The target is a lysozyme, an enzyme that cuts bacterial cell walls. Its binding site here combines a cluster of acidic residues with loops rich in aromatic side chains, and the binder is a nanobody. Nothing is measured in a lab: structures and outcomes alike are computed.

Target sequence: MDVSSHQGAVAWPTLWSSGVRWAYAKATEGTYYTNPYHSQQYGGSYDVGMIRGAYHFGTPDTASGAAQADYFVARGGAWSADGRTLPGVLDIEWNPYGDACYGKSPSGMVSWISDFLDRYRELTGRSAVIYTATSWWKQCTGNYAGFASTTPLWIARYASTAGELPAGWSTYTMWQYTSTGPTVGDHDRFNGTVDRVRALATG

Starting nanobody: QLQLVESGGGLVQAGGSMRLSCAASRNITYYTMGWHRQAPGKQRELVAKIPYDTGFYADSVKGRFTISRDNTKNTVYLQMNSLKVEDTAVYYCAAGLPRERGPYWGQGTQVTVSS

Folding the sequences together gives this model.
């Protein structure tokens, strides 16, 4: 599952009892926002036994990829080799407020994403996960295939299947299939059992 | 549905100042709020946006305009100083959220800058 400041403080013991075993919590957005509930969401999920990680909402029009990776890792997006911390996620998707591609050409967007991913790896030693939608990826990166060999995919598609994936990915690691349901937060499926979640966390 | 109502527009002399307000019908804390404008015969353009509490501005208004918000009042402001005739437009308040396409729009308020 995944959560942000929209959910506030989360009742993690209840979610554990209902069968939730892994979670992502928003840490940052751009270079201007840190989720005030991050500590409770990130720490609380860990305390009940979950495998958990953090995500960053990318805003390519406000700062470089590297600057946003720096901000992310400094503000709750770091990684630990403890077997229970998932690698960080770049959430890169439709601009909620303006031009769909943040005013970037496809090659400019690929460069921005590459800059974030390279810096995250430099800071943490781990490859970040990309969260995106196939339609956005096609439109705003020109369906670039070059990250697939090194970068796990978290695909967003609210449907009965994950559907067509962005170029280069033959499978997904995680799939966000709804933003509604019986529990708080967004609902996701991992491609595999909890042992596969632990394998992603471990490296 | 989120409703946005702009106020504060009108006629102002070049070099003057004006403040626009945008009242929202519900909590705006998590929205990126902002202002767009549309001059006659032109496309709507971003003027300023304020994701959370940090303002970002179009180059044409930097140093002259300031966006701010008061989440306790569900209100966004645009302070416009050193107004130019080129600032004449209908000004629209907008609100957007991550994971959604496009913003919610207000109906707009006219700003006319006379020489």
């Amino acid at each position: 599952m995944d959560v942000s400041s929209h959910q506030g403080a989360v009742a993690w013991p209840t979610l554990w009892s209902s069968g939730v075993r892994w979670a992502y919590a928003k840490a940052t957005e751009g270079t201007y926002y840190t989720n005030p509930y991050h500590s409770q969401q990130y720490g609380g999920s860990y305390d009940v036994g979950m495998i958990r990680g953090a995500y960053h909402f990318g805003t390519p029009d406000t700062a470089s990829g590297a600057a946003q990776a720096d901000y992310f890792v400094a503000r709750g997006g770091a990684w630990s080799a403890d077997g229970r911390t998932l690698p960080g996620v770049l959430d890169i998707e439709w601009n909620p407020y303006g031009d769909a591609c943040y005013g970037k050409s496809p090659s400019g967007m690929v460069s921005w994403i590459s800059d974030f991913l390279d810096r995250y790896r430099e800071l943490t030693g781990r490859s970040a996960v990309i969260y995106t939608a196939t339609s956005w990826w096609k439109q705003c990166t020109g369906n670039y295939a070059g990250f697939a060999s090194t970068t796990p995919l978290w695909i967003a598609r609210y449907a009965s299947t994950a559907g067509e994936l962005p170029a280069g990915w033959s499978t997904y690691t995680m799939w966000q299939y709804t933003s509604t349901g019986p529990t708080v937060g967004d609902h996701d499926r991992f491609n595999g059992t909890v042992d596969r979640v632990r394998a992603l966390a471990t490296g | 549905q989120l409703q946005l109502v702009e106020s504060g527009g009108g006629l102002v002399q070049a070099g003057g100042s004006m403040r626009l307000s945008c009242a929202a019908s519900r909590n705006i804390t998590y929205y990126t709020m902002g202002w767009h404008r549309q001059a006659p015969g032109k496309q709507r353009e971003l003027v300023a946006k304020i994701p959370y509490d940090t303002g970002f501005y179009a180059d044409s208004v930097k140093g002259r305009f300031t966006i701010s918000r008061d989440n306790t009042k569900n209100t966004v402001y645009l302070q416009m100083n050193s107004l130019k005739v080129e600032d004449t437009a209908v000004y629209y308040c907008a609100a957007g959220l991550p994971r959604e396409r496009g913003p919610y729009w207000g109906q707009g308020t006219q700003v006319t800058v006379s020489s």

Numbering runs sequentially along each chain, without an antibody scheme. At the start, nanobody Arg99, in the CDR3 binding loop, forms salt bridges with target Asp2, Asp91, Glu93 and Asp186. CDR2 covers target Tyr32, while loop and framework residues surround target Tyr97. Each variant is made from, and compared with, the incumbent, the best design so far.

## Variant 1

In CDR1, Tyr30 rests on target Ser5 and His6, while framework Ala94 touches target Tyr97. What does Tyr30→Leu/Ala94→Tyr do?

Result: Predicted affinity falls, and the complex cannot be modelled reliably. A ring at position 94 may crowd target Tyr97, or leucine may cover His6 poorly, but the two effects cannot be separated.

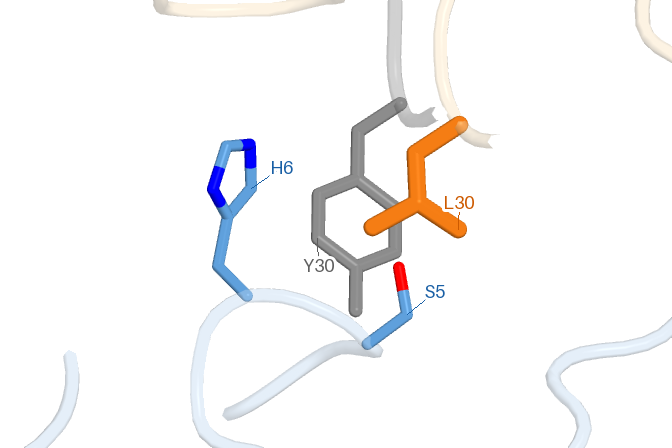
Tyr30→Leu, with the old side chain gray, the new one orange, and target Ser5 and His6 blue. Each close-up shows one of several predicted models, with close polar atoms joined by dashes; only those that persist from model to model count as bonds in the text.

## Variant 2

How does Ala94→Ile fare alone, enlarging the methyl group that meets target Tyr97?

Result: It scores below the incumbent, with an uncertain binding geometry. Space beside the target ring is probably limited, which would also fit variant 1.

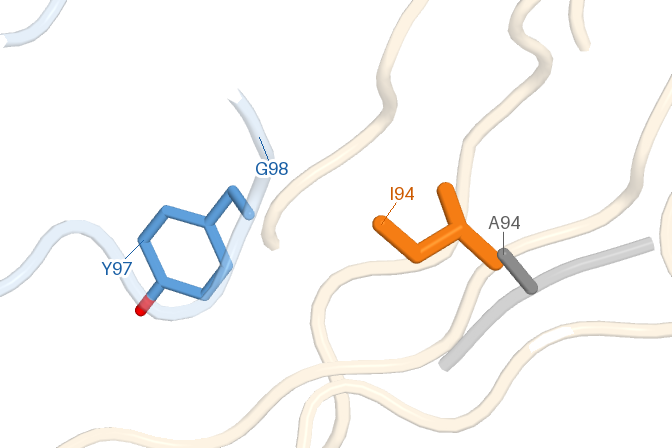
Ala94→Ile beside target Tyr97 and Gly98.

## Variant 3

In CDR2, Asp53 has no stable partner, and Phe56 lies against target Tyr32 and Thr62. What follows from Asp53→Asn/Phe56→Met?

Result: Computed binding goes down, and no dependable arrangement emerges. Losing the charge, the aromatic ring or both could be responsible.

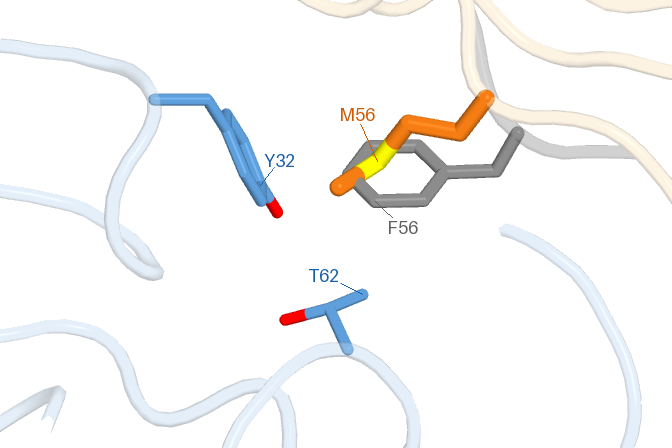
Phe56→Met with target Tyr32 and Thr62.

## Variant 4

The backbone of CDR1 Gly34 hydrogen-bonds to target Tyr97. What happens with Gly34→Lys?

Result: Predicted affinity falls sharply, and the nanobody's placement becomes unclear. A long, charged side chain probably intrudes on the space the target tyrosine occupies.

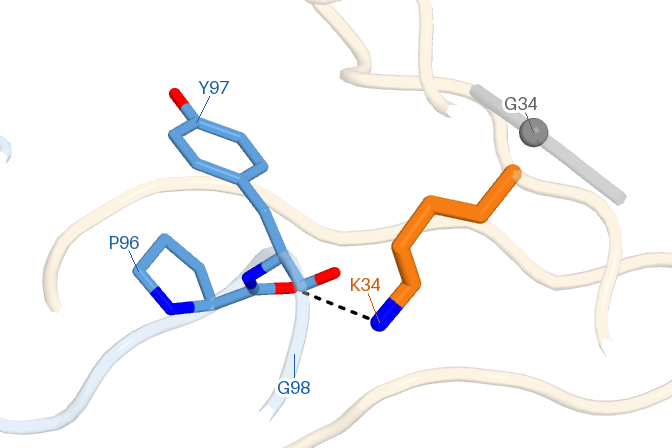
Gly34→Lys near target Pro96, Tyr97 and Gly98.

## Variant 5

Pro51 of CDR2 sits against target Tyr32. Is Pro51→Arg helpful, harmless or harmful?

Result: It is predicted to be very harmful, leaving no trustworthy complex. Proline's compact ring may supply both a close fit and a loop shape that flexible arginine cannot maintain.

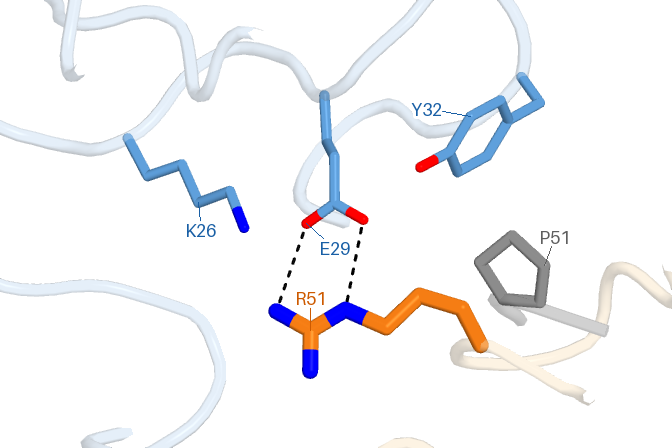
Pro51→Arg with target Lys26, Glu29 and Tyr32.

## Variant 6

CDR3 Gly96 only grazes target Pro96 and Tyr97. What does adding a hydrophobic side chain through Gly96→Ile do?

Result: The variant scores far below the incumbent and has no well-defined docking position. There may be no room for a side chain, or the loop may need glycine's backbone freedom.

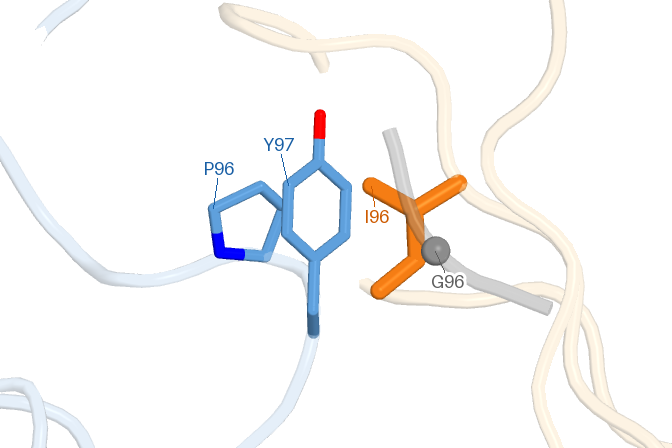
Gly96→Ile beside target Pro96 and Tyr97.

## Variant 7

How does the smaller, acidic replacement Gly96→Asp fare beside the same target residues?

Result: Predicted affinity is much lower, again without a reliable structure. Similar losses from hydrophobic and charged residues suggest a problem of space or backbone shape.

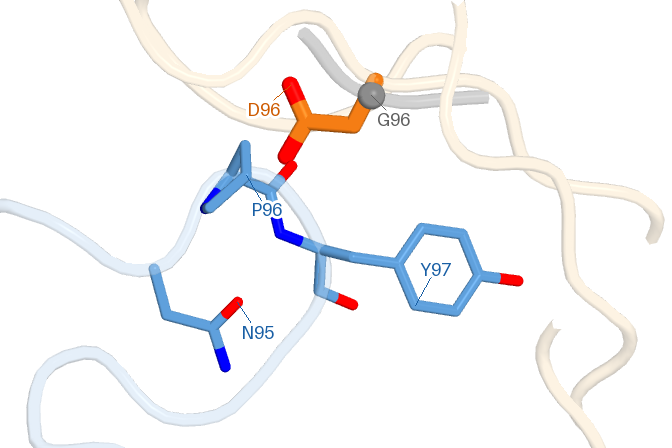
Gly96→Asp, overlaid on the incumbent's pose, near target Asn95, Pro96 and Tyr97.

## Variant 8

Lys49 in CDR2 forms a salt bridge with target Asp61 and leans on target Tyr97. What is the effect of Lys49→Phe?

Result: Computed binding goes down steeply, and the new contacts are uncertain. Phenylalanine cannot pair with the acid, and its rigid ring may fit poorly where lysine's slender chain lies.

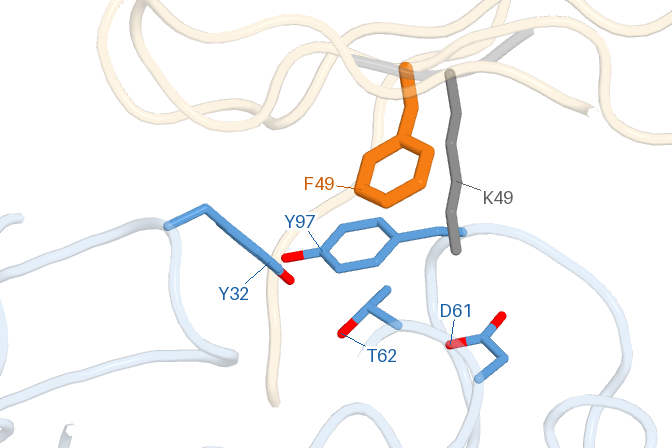
Lys49→Phe among target Tyr32, Asp61, Thr62 and Tyr97.

## Variant 9

Phe56→Ile replaces the ring touching target Tyr32 and Thr62 with a branched hydrophobic group. How does it compare?

Result: Predicted affinity is lower, with no settled binding mode. Hydrophobicity alone seems insufficient here, so shape may matter. The starting nanobody remains the incumbent.

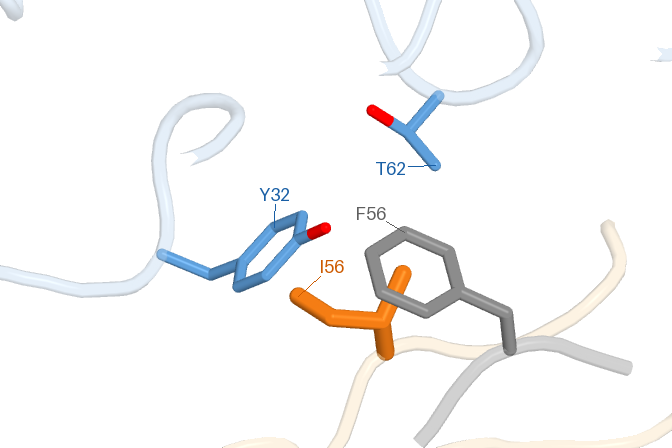
Phe56→Ile beside target Tyr32 and Thr62.

## Variant 10

CDR3 Leu97 makes only glancing contact with target Pro96. What comes of moving its branch point with Leu97→Ile?

Result: Predicted affinity rises, and this becomes the incumbent. Ile97 brushes target His6 and Pro96, while nanobody Arg99 loses its backbone hydrogen bond to target Glu93 and its packing against target Tyr131. These contacts do not explain the gain.

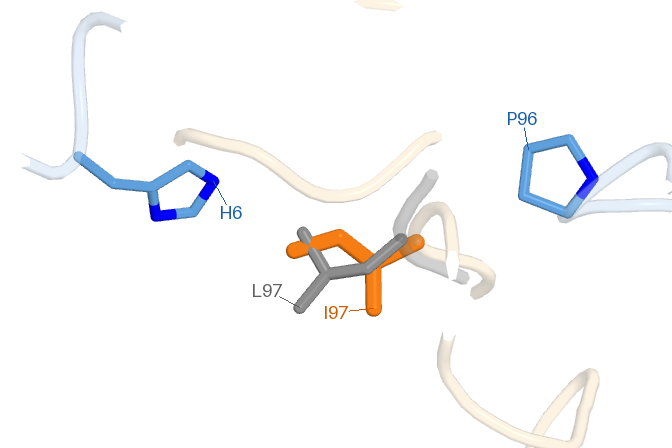
Leu97→Ile with target His6 and Pro96.

## Variant 11

Tyr52 in CDR2 nestles against target Tyr32 and Tyr33. What does the larger ring of Tyr52→Trp do?

Result: Predicted affinity is about the same, so the incumbent stays. Tryptophan keeps both aromatic contacts and hydrogen-bonds to target Glu29, apparently serving about as well as tyrosine.

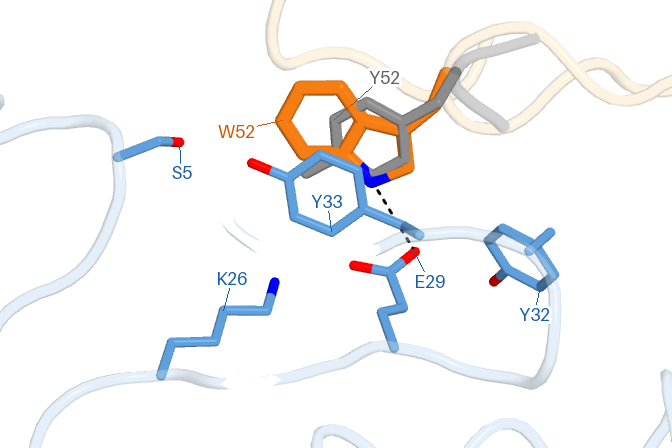
Tyr52→Trp near target Glu29, Tyr32 and Tyr33.

## Variant 12

What if Tyr52→Ile removes the ring that meets those two target tyrosines?

Result: The mutation is predicted to be roughly neutral and is not kept. Ile52 has no lasting contact, and the nanobody shifts. Its Arg44 gains a salt bridge to target Asp99 and its Lys49 a hydrogen bond to target Tyr32, while its Tyr30 leaves target Ser5 and His6. Gains may offset losses.

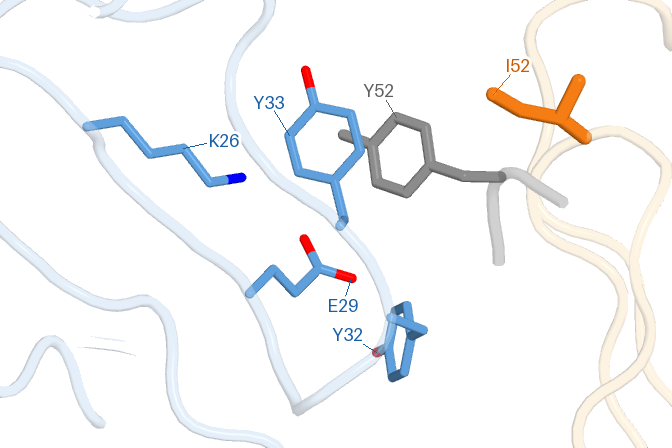
Tyr52→Ile with target Lys26, Glu29, Tyr32 and Tyr33.

## Variant 13

How does Tyr52→Thr fare, putting a small polar residue by target Tyr32 and Tyr33?

Result: Computed binding is essentially unchanged, and Tyr52 stays. Threonine makes no consistent contact, and the nanobody again shifts, gaining the same Arg44 and Lys49 bonds. The ring appears dispensable, perhaps because the interface can readjust.

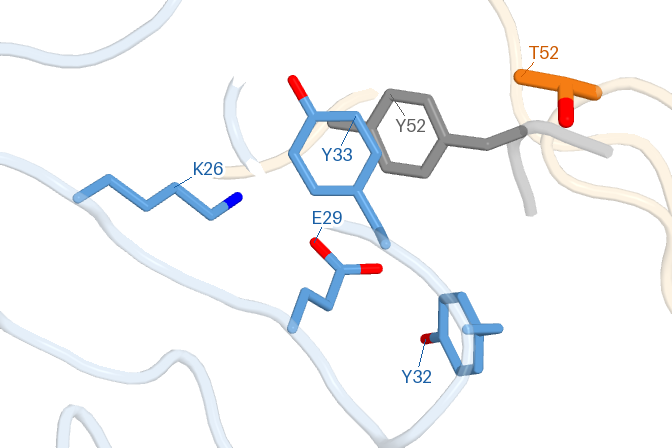
Tyr52→Thr with target Lys26, Glu29, Tyr32 and Tyr33.

## Variant 14

CDR3 Arg101 has no persistent contact with the target. What does reversing its charge with Arg101→Asp do?

Result: Predicted affinity falls a long way, and the complex becomes uncertain. Direct contacts offer no explanation. The acidic site may repel an added negative charge, or CDR3 may change shape.

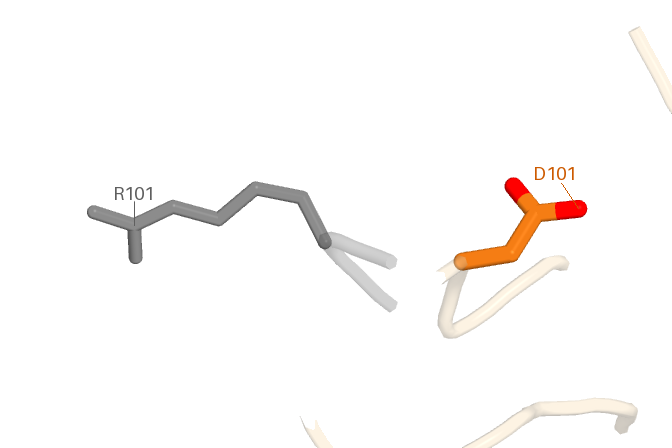
Arg101→Asp, overlaid on the incumbent's pose, with no target residue close enough to draw.

## Variant 15

CDR3 Pro103 touches target Tyr97 in the starting design but has no regular partner in the incumbent. What follows from Pro103→Met?

Result: Computed binding goes up, and the mutation is carried forward with Ile97. Met103 reaches target Tyr97, and nanobody Arg101 now lies against target Trp94. The longer, flexible hydrophobic chain probably fills space that proline leaves open.

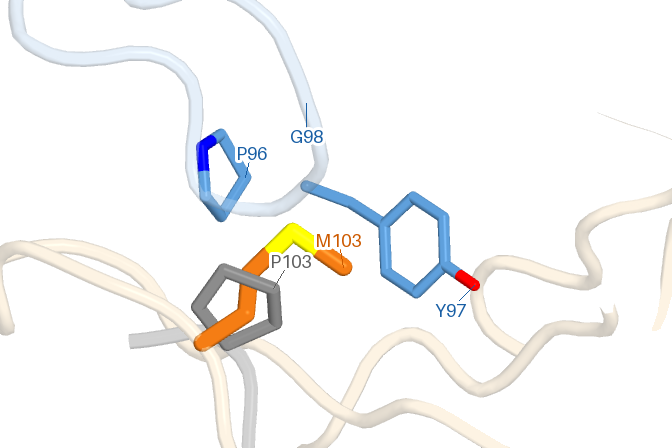
Pro103→Met beside target Pro96, Tyr97 and Gly98.

## Variant 16

CDR1 Thr32 presses on target Tyr97, and CDR2 Phe56 on target Tyr32 and Thr62. How does Thr32→Gly/Phe56→Leu compare?

Result: It scores above the incumbent and replaces it. Gly32 scarcely meets target Tyr97, and Leu56 retains only the contact with target Tyr32. Nanobody His36 now hydrogen-bonds to the backbone of target Tyr97, and nanobody Pro51 gains contact with that residue, while Gly34 loses its bond to it. Nanobody Tyr52 gains a hydrogen bond to target Lys26, and nanobody Tyr30 leaves target Ser5. Removing threonine may let the target ring settle differently, but neither mutation can be credited alone.

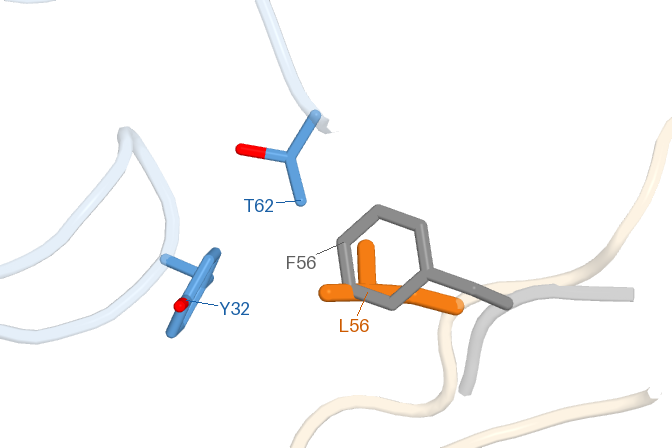
Phe56→Leu with target Tyr32 and Thr62.

## Variant 17

Nanobody Gly96 still skims target Pro96 and Tyr97. What does the uncharged, polar Gly96→Asn do?

Result: Predicted affinity is far lower, and the nanobody cannot be placed with confidence. Together with isoleucine and aspartate, this suggests that glycine's tiny size or unusual backbone angles are needed.

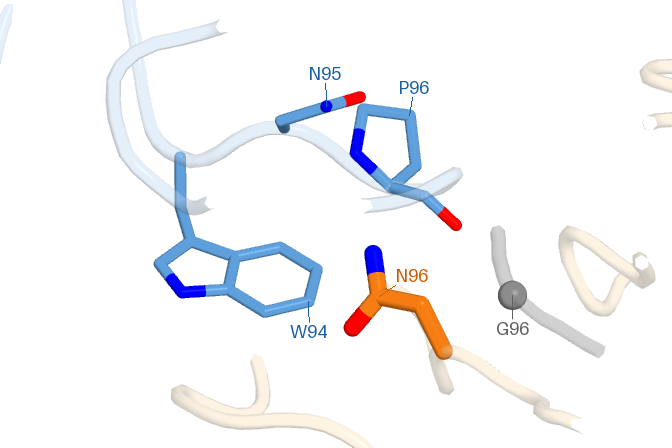
Gly96→Asn near target Trp94, Asn95 and Pro96.

## Variant 18

Nanobody Met103 now spans target Pro96, Tyr97 and Gly98. What is the effect of Met103→Val?

Result: The mutation is predicted to be harmful, so methionine stays. Valine touches only target Pro96 and, like proline, is probably too short to cover this loop.

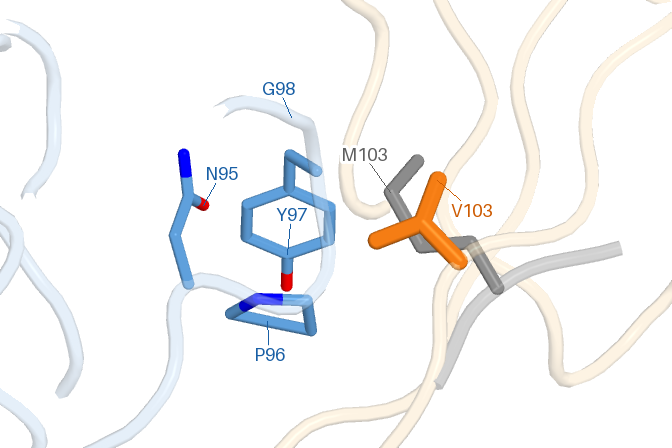
Met103→Val beside target Asn95, Pro96, Tyr97 and Gly98.

## What the target wants

The best design is variant 16, carrying Thr32→Gly/Phe56→Leu/Leu97→Ile/Pro103→Met. Its predicted affinity is far higher than the starting nanobody's, and its interface is modelled with confidence.

Final nanobody: QLQLVESGGGLVQAGGSMRLSCAASRNITYYGMGWHRQAPGKQRELVAKIPYDTGLYADSVKGRFTISRDNTKNTVYLQMNSLKVEDTAVYYCAAGIPRERGMYWGQGTQVTVSS

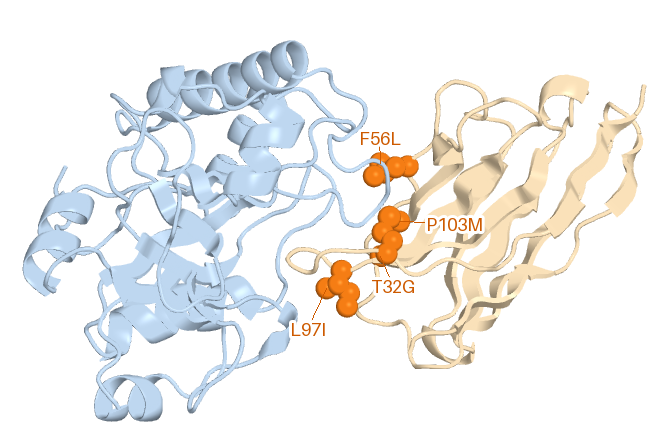
The final complex, with the target pale blue, the nanobody pale orange and side chains that differ from the start as orange spheres.

The predictions favor a binder that encloses target Tyr97 without crowding it. On the nanobody, that means glycine at 34 and 96, a small residue at 94, a long hydrophobic chain at 103, and Lys49, which also pairs with target Asp61. Isoleucine is preferred to leucine at nanobody position 97, for unclear reasons.

Against target Tyr32, they favor compact Pro51 and phenylalanine or leucine at 56, with leucine supported only alongside Gly32. Position 52 tolerates aromatic, branched and small polar residues. Nanobody Arg99 keeps its salt bridges to the acidic cluster and looks central, although no variant tests it.

The predictions argue against added bulk at nanobody positions 34, 94 and 96, arginine at 51, isoleucine at 56, a shorter chain at 103, a ring in place of Lys49, and an acid in place of Arg101.